Target: Stress-response A/B barrel domain-containing protein, from Mesangiospermae.

Target sequence: MEEGEVKHIVLAKFKESVSEEEIQESIKQYANLVNLVPSMKAFSWGKDLSKENMQQGFTHVFESTFESTQGVAEYVSHPSHVEYATLLLSQLDNVIVVDYKPTPVRL

Starting nanobody (VHH), numbered sequentially along the chain: QLQLVESGGGLVQAGGSLRLSCTASGSGYIWGWFRQGPGKEREFVASIFAANGSTYYVDSVKGRFTISRDNAKNTLYLQMNSLKSEDTAVYYCAAIELYGTKIADHWGKGTRVTVSS

Predicted complex (target, then binder):
Amino acid sequence: MEEGEVKHIVLAKFKESVSEEEIQESIKQYANLVNLVPSMKAFSWGKDLSKENMQQGFTHVFESTFESTQGVAEYVSHPSHVEYATLLLSQLDNVIVVDYKPTPVRL
Amino acid sequence: QLQLVESGGGLVQAGGSLRLSCTASGSGYIWGWFRQGPGKEREFVASIFAANGSTYYVDSVKGRFTISRDNAKNTLYLQMNSLKSEDTAVYYCAAIELYGTKIADHWGKGTRVTVSS
């Protein structure tokens, strides 16, 4: 079966009570899932820079890379991910999660 | 409003069993148990997903602990068998609810489990 790279995108709005220091510690723990979950190949994050006022309060974007949809399924059920996800969700007011396979566009 | 109240902790000899209960009403997305041993960070123990009833366990408790939920009684359980001294911790019940994009998390006050050798 053809297994294409999958991007796991998390948009987050942290609670006001969560300090910047706590946010940075949480991001380090998120990144460490690359070491704990074999199917997770890469991780990066950034703060919203948009100027169009369409971000709906979301402030942070987290991107993880998996080799396949099976890899994402293994990640979702992995105890280390479940533990971290419970921590992360407790720090957030809002979340959106999207998985997709990048489709190359030839122009 | 979701309220979580744990019970069932106590002192037990190694090899023994305890059943933890957590009274919780509402529609959680994830229900779970966490624990914090002396001088340690809080760690995941077990969870159950509301949508499909799937359960997940940290490796150190697989085959010994069972998470379950009785929806009629609004109660989350953790059956702990073959207890070991490393299972000594304060055990916390947790629930995560989702409302559209909004998250509401709930944690109990914890119940102490002490396993003597």

All structures here are computed, and every verdict on binding is a prediction drawn from the modeled interface, not a measurement.

## Candidate 1: positions 49, 101 and 103

The binder mutations F49I/T101G/I103V are expected to hurt. In the starting design, which is the first reference, Thr101 and Ile103 form backbone hydrogen bonds with Val95 and Asp93 of a target strand. Thr101 also rests against target Phe58 and Ile96 and hydrogen-bonds to Asn94, while binder Phe49 has no stable contact. The mutations shrink both side chains at the strand, but the candidate cannot be placed confidently on the target, so the cause is unclear. The reference stays.

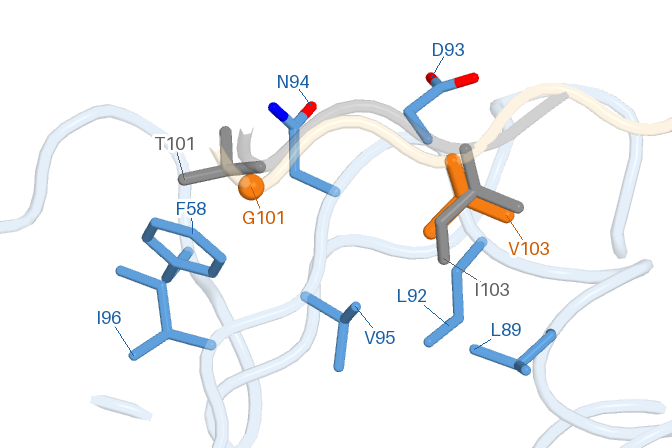
I103V and T101G near target Phe58, Leu89 and Leu92 to Ile96, with old side chains in gray, new ones in orange and target residues in blue. Each close-up shows one of several predicted models, with close polar atoms joined by dashes; a bond that most other predictions lack is treated as absent in the text.

## Candidate 2: positions 56, 101, 103 and 105

Y56F/T101L/I103Y/D105S ranks far worse and is discarded. In the reference, Tyr56 lies against target Ser77, Ile103 sits among target Leu89, Leu92, Asp93 and Val95, and Asp105 forms a salt bridge with target Lys15. Serine cannot supply that negative charge, and the larger leucine and tyrosine may crowd the strand. With no reliable complex to inspect, these remain inferences.

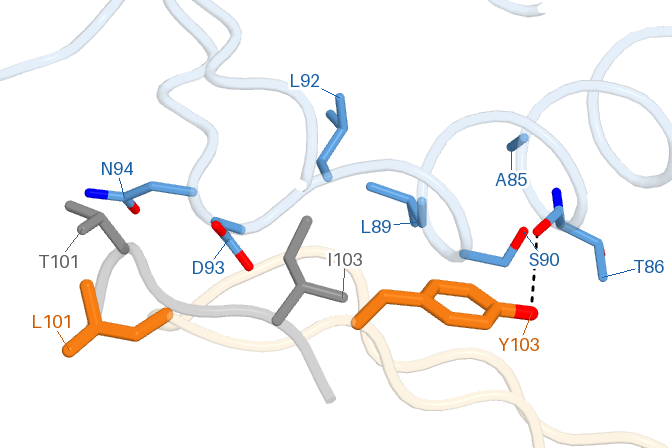
I103Y and T101L, shown with target residues including Thr86, Leu89, Leu92 and Asn94.

## Candidate 3: position 99

Y99R is predicted to be harmless, ranking about level with the reference. Neither tyrosine nor arginine makes a lasting contact with the target here, which probably explains why trading an aromatic ring for a positive charge matters so little. The mutation is not adopted.

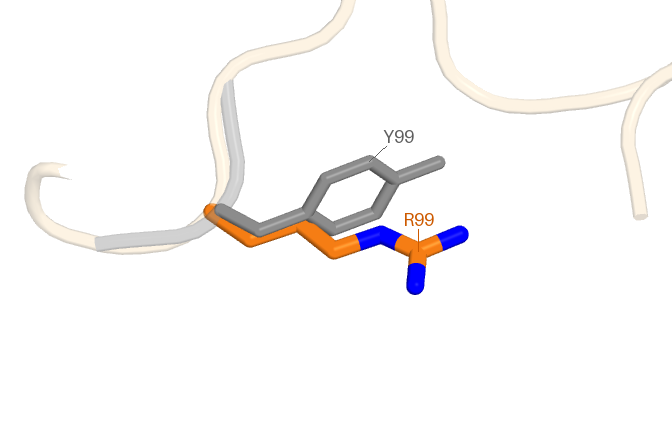
Y99R, with no target residue near enough to be drawn.

## Candidate 4: positions 52, 99 and 101

By the model, N52V/Y99R/T101G is much less likely to bind, and the starting design stands. Of the three original residues, only Thr101 engages the target steadily. Glycine removes its side chain and makes the backbone more flexible, which this version of the binder may tolerate poorly. Y99R is neutral alone, but the other two mutations are not separated, and the modeled placement is too uncertain to settle the matter.

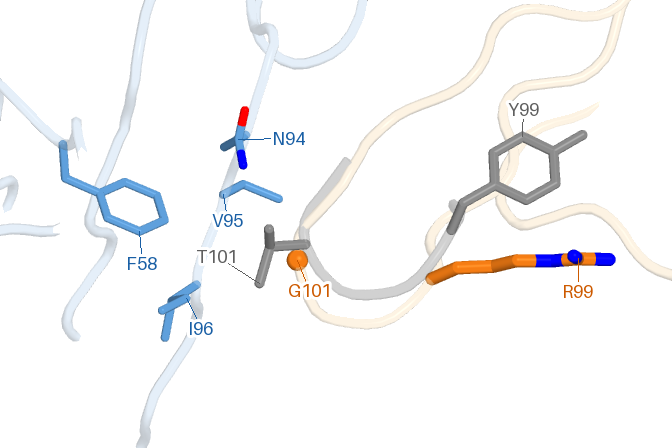
T101G and Y99R, shown with target Phe58, Asn94, Val95 and Ile96.

## Candidate 5: position 101

T101L on its own is predicted to be very harmful and is rejected. This single change leaves the model without a convincing way to seat the binder. Threonine is compact and fits beside target Phe58 and Ile96 while its backbone pairs with target Val95. Leucine is more hydrophobic, but it also reaches farther. The likely problem is room: backbone pairing needs a close approach, which a bulky side chain could prevent.

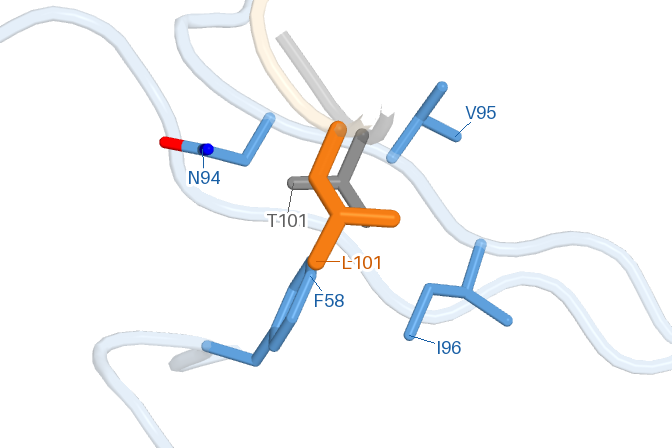
T101L beside target Phe58, Asn94, Val95 and Ile96.

## Candidate 6: positions 49, 98 and 103

F49I/L98I/I103V ranks better and becomes the reference. Leu98 only grazes target Val95, whereas Ile98 settles against Leu89 on a target helix, a good hydrophobic match. Val103 keeps the contacts of Ile103, including the backbone hydrogen bond to target Asp93, and adds target Asn94. Ile49 just reaches target Val82.

Candidate 1 shares F49I and I103V, so the opposite outcomes could reflect adding L98I, keeping Thr101, or both.

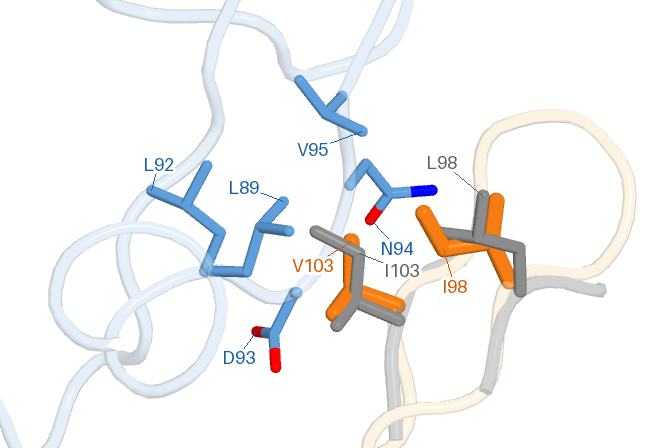
I103V and L98I with target Leu89 and Leu92 to Val95.

## Candidate 7: positions 30, 52, 99 and 101

I30L/N52V/Y99R/T101G is expected to help, and all four mutations carry forward. Leu30 makes firmer contact with target Thr86 than Ile30 does, and Val52 finds a nonpolar partner in target Val76. Gly101 keeps only the backbone bond to target Val95, and Arg99 has no steady partner.

Elsewhere, binder Ser47 gains a hydrogen bond to target Thr86, and binder Ile49 and Ser54 close on target Val82 and Ser77. Binder Phe34, Phe44 and Val103 lose their contacts with target Thr86, Glu83 and Leu89, respectively. A better fit along the helical surface may outweigh these losses. Three of these mutations make up candidate 4, so their effect appears to depend on I30L, the changes from candidate 6, or both.

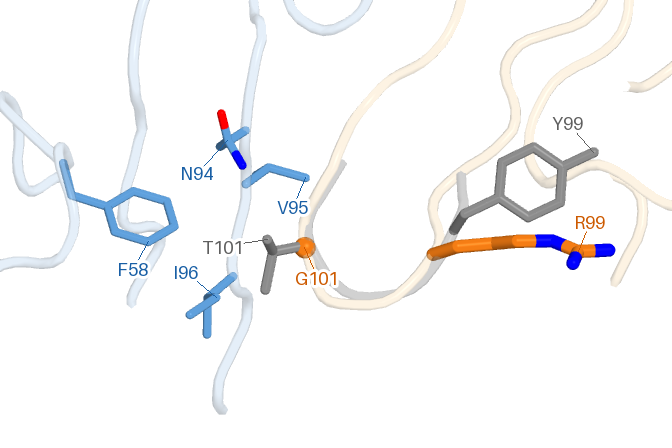
T101G and Y99R, with target Phe58 and Asn94 to Ile96 in view.

## Candidate 8: positions 29, 47, 56 and 103

Y29A/S47Y/Y56R/V103I ranks far worse, leaving the reference in place. Ala29 loses the contact that tyrosine makes with target Leu89. Tyr47 lies against target Leu87 in place of serine's hydrogen bond to Thr86. Tyr56 covers target Pro79, Val82 and Glu83 and hydrogen-bonds to Glu83, and arginine retains none of this despite its complementary charge. Ile103 lacks the backbone bond to target Asp93.

The whole binder shifts: Ile49 moves from target Val82 to Glu83, Thr86 and Leu87, and binder Val52 and Ser54 lose their partners. Some losses may follow from that shift more than from any one mutation.

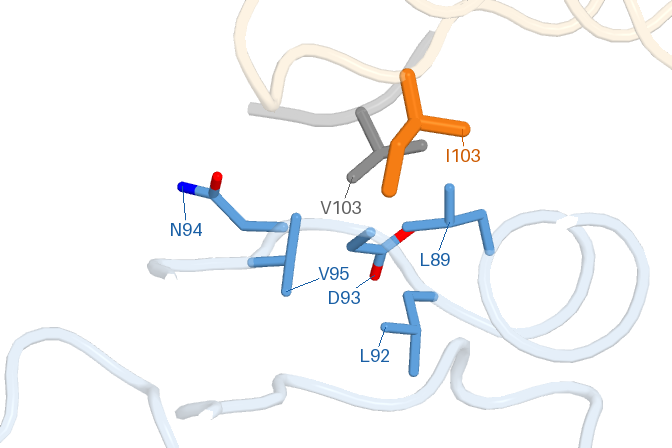
V103I among target Leu89 and Leu92 to Val95.

## Candidate 9: positions 30, 49 and 105

L30N/I49T/D105W is expected to hurt badly and is dropped. Leu30 and Ile49, which meet target Thr86 and Val82 in the reference, both become more polar, and tryptophan cannot replace the salt bridge to target Lys15. Losing hydrophobic packing and a charge pair together is a plausible explanation, though the model offers no dependable complex to check it against.

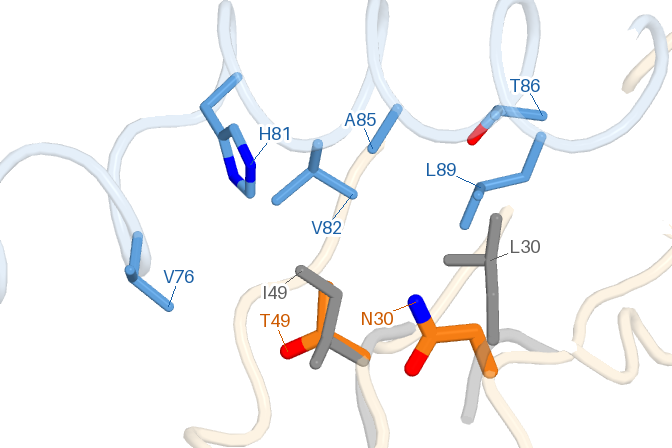
L30N and I49T, with the candidate laid onto the reference's pose near target Val82, Ala85, Thr86 and Leu89.

## Candidate 10: positions 49, 52, 54 and 56

I49A/V52T/S54T/Y56G is predicted to be harmful and is not kept. Ala49 scarcely reaches target Val82, Thr52 loses target Val76, and Gly56 only skims the patch that tyrosine covers. There are gains too: Thr54 hydrogen-bonds to the backbone of target Ser77 and extends to Pro79 and Val82, while binder Leu30, Phe34 and Phe44 pick up helical contacts. These apparently do not make up for the lost aromatic and aliphatic packing.

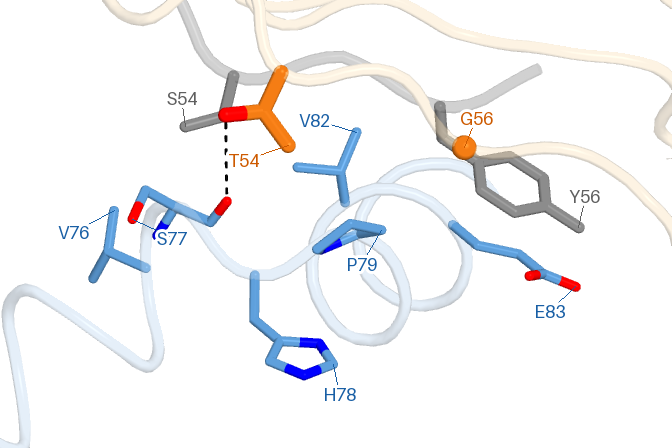
S54T and Y56G beside target Val76 to Pro79, Val82 and Glu83.

## Candidate 11: positions 54, 96 and 101

With S54F/I96N/G101I, the nanobody is far less likely to bind, by the model, so the reference holds. No trustworthy arrangement of the two proteins emerges. Binder Ile96 normally lies against target Leu89, a poor partner for polar asparagine. The other mutations add bulk where small residues sit close to target Ser77 and Val95. Isoleucine at 101 may crowd the strand, as suspected for leucine, but its effect is not isolated.

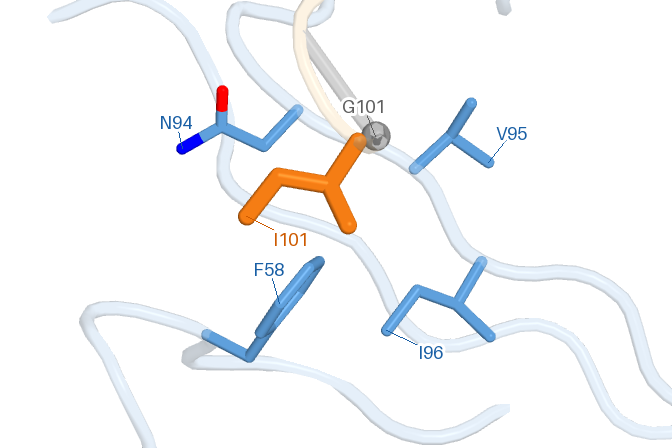
G101I next to target Phe58, Asn94, Val95 and Ile96.

## Candidate 12: position 54

S54G is predicted to be helpful and joins the reference. Ser54 presses against target Ser77, whereas Gly54 only brushes Ser77 and Val82. Nearby, binder Val52 gains a contact with target Ser77. Removing the side chain may let this binder loop settle more comfortably against the helix, either by freeing space or by allowing backbone angles that suit glycine.

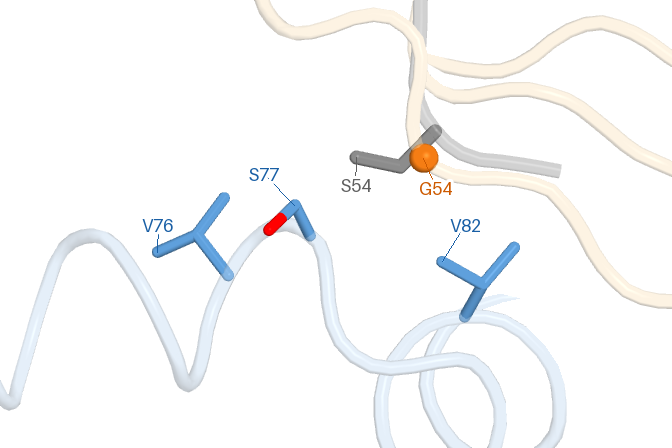
S54G near target Val76, Ser77 and Val82.

## Candidate 13: positions 49, 102 and 103

I49W/K102H/V103L ranks much worse and is set aside. Tryptophan is far larger than the isoleucine that meets target Val82. Leucine is longer than Val103 and lacks its beta branching, which favors the extended backbone used in strand pairing. Lys102 has only glancing contact with target Asp93 and Asn94, making it a less obvious suspect. The candidate's placement is unreliable, so crowding is only a possible cause.

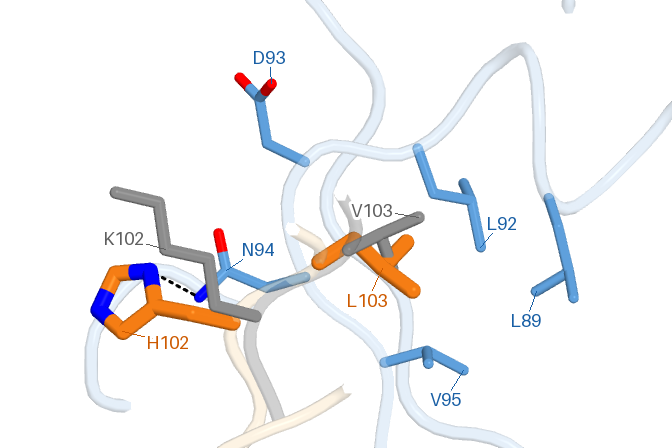
V103L and K102H with target Leu89 and Leu92 to Val95.

## Candidate 14: positions 30, 54, 99 and 103

L30I/G54S/R99Y/V103I, which restores four starting residues, is expected to hurt severely. The reference is retained. There, Leu30 meets target Thr86 and Leu89, and Val103 lies along target Leu92 to Val95, while the candidate has no well-defined bound position. G54S undoes a predicted gain, but the contacts do not explain so large a drop. Small differences in shape at 30 and 103 may contribute.

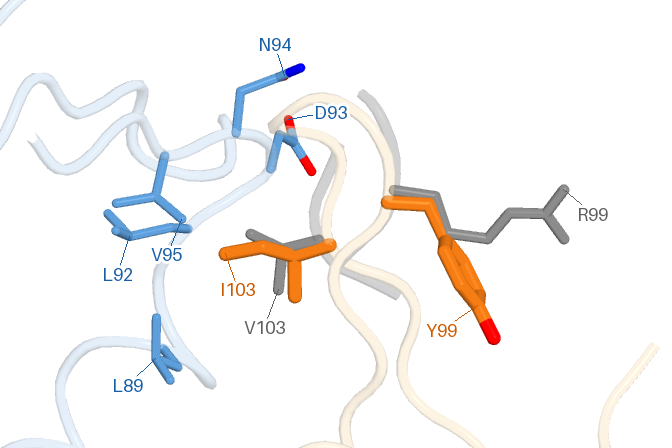
V103I and R99Y, shown with target Leu89 and Leu92 to Val95.

## Candidate 15: positions 101, 104 and 105

G101A/A104Y/D105E is more likely to bind, by the model, and takes over as the reference. Ala101 preserves the backbone bond to target Val95 and adds packing against target Ile96, suggesting that a methyl group fits where leucine may not. Glu105 maintains the salt bridge to target Lys15 with a longer side chain. Position 104 has no stable contact before or after. Alanine offers the most visible explanation, but none of the three is tested alone.

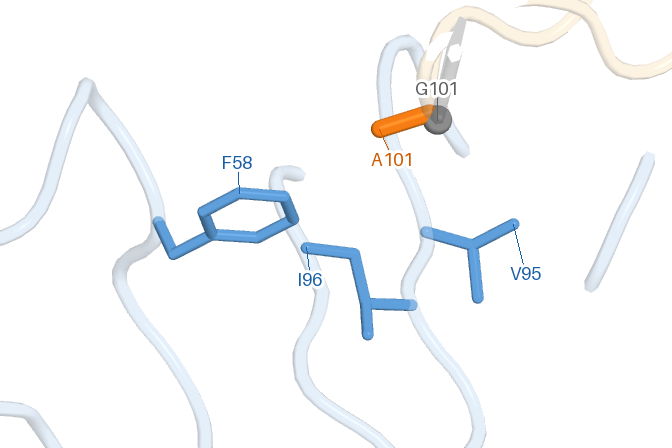
G101A beside target Phe58, Val95 and Ile96.

## Candidate 16: positions 30, 101, 103 and 105

L30Y/A101L/V103R/E105D is predicted to be strongly harmful and goes no further. The model cannot position it with confidence. Leucine at 101 is already damaging in candidate 5, Arg103 brings a long, charged side chain to a site bordered by target Leu92 and Val95, and Tyr30 adds bulk near target Thr86 and Leu89. E105D is the least suspicious, since aspartate pairs with target Lys15 in earlier references.

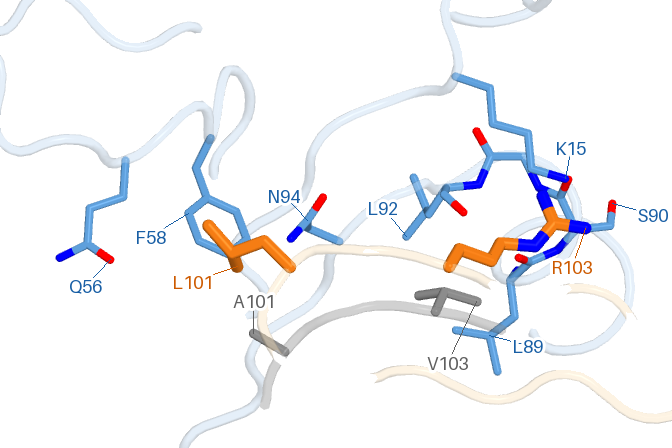
V103R and A101L, with the candidate laid onto the reference's pose near target Lys15, Phe58, Leu89, Leu92 and Asn94.

## Candidate 17: position 55

T55Y ranks about the same, so Thr55 stays. Both residues make only faint contact with target Ser77, Pro79 and Val82. The larger ring gains no real packing, suggesting that this position lies at the rim of the interface.

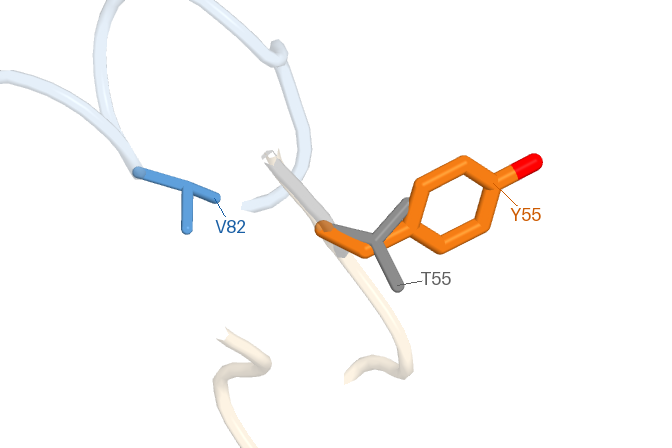
T55Y with target Val82.

## Candidate 18: positions 49, 54 and 101

I49L/G54S/A101G is expected to hurt considerably and is not taken up. Leu49 still meets target Val82, and Ser54 regains target Ser77, even hydrogen-bonding to its backbone. Gly101 keeps its backbone bond but loses target Ile96, and binder Leu30 loses target Leu89. The lost hydrophobic contacts and the reversal of S54G may together explain the drop. As in candidate 10, a new hydrogen bond from position 54 does not ensure a better ranking.

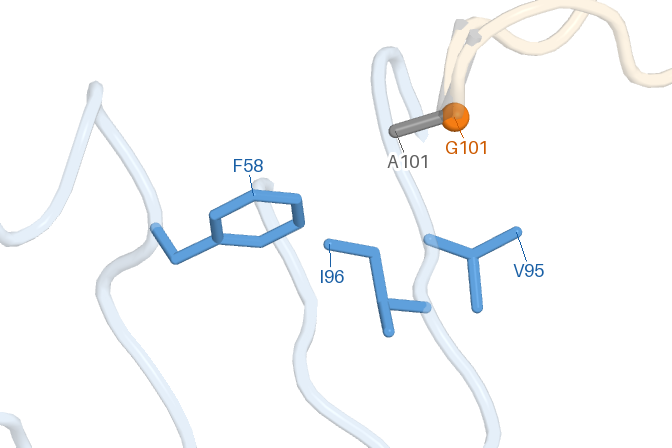
A101G near target Phe58, Val95 and Ile96.

## What the predictions favor

Candidate 15 is the best design overall. It ranks far better than the start, has a confidently predicted interface, and carries I30L/F49I/N52V/S54G/L98I/Y99R/T101A/I103V/A104Y/D105E.

Final sequence: QLQLVESGGGLVQAGGSLRLSCTASGSGYLWGWFRQGPGKEREFVASIIAAVGGTYYVDSVKGRFTISRDNAKNTLYLQMNSLKSEDTAVYYCAAIEIRGAKVYEHWGKGTRVTVSS

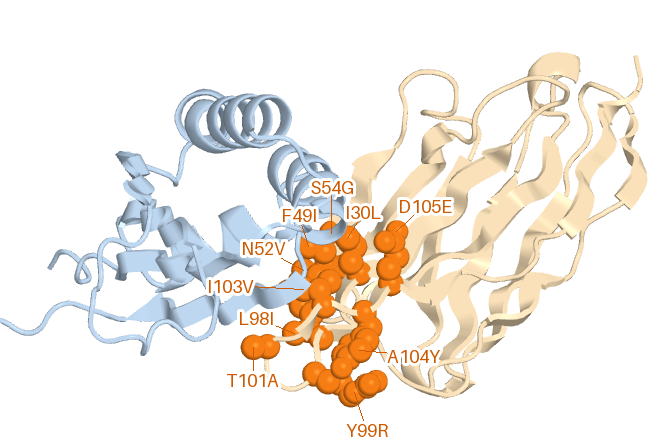
The whole final complex, with the target in pale blue, the binder in pale orange and side chains that differ from the start as orange spheres.

Along the target strand, the predictions favor backbone pairing by compact residues: binder Ala101 with target Val95, and binder Val103 with target Asp93. An acidic residue at binder position 105 supplies the salt bridge to target Lys15.

On the helical surface, they favor closely fitted hydrophobic side chains. Binder Tyr29, Leu30 and Ile96 gather around target Leu89, with binder Ile98 nearby on the strand's Val95. Target Thr86 receives packing from binder Leu30 and Phe44 and a hydrogen bond from binder Ser47. Binder Ile49 and Val52 cover target Val82 and Val76, while binder Tyr56 spans target Pro79, Val82 and Glu83. Glycine is preferred over serine at 54.

The predictions argue most directly against a bulky residue such as leucine at 101. Evidence from combined mutations also disfavors enlarging Val103, removing the ring at 56 or the charge at 105, and making positions 30, 49 or 96 polar. The single mutations at binder positions 55 and 99, which have little or no target contact, offer no predicted gain.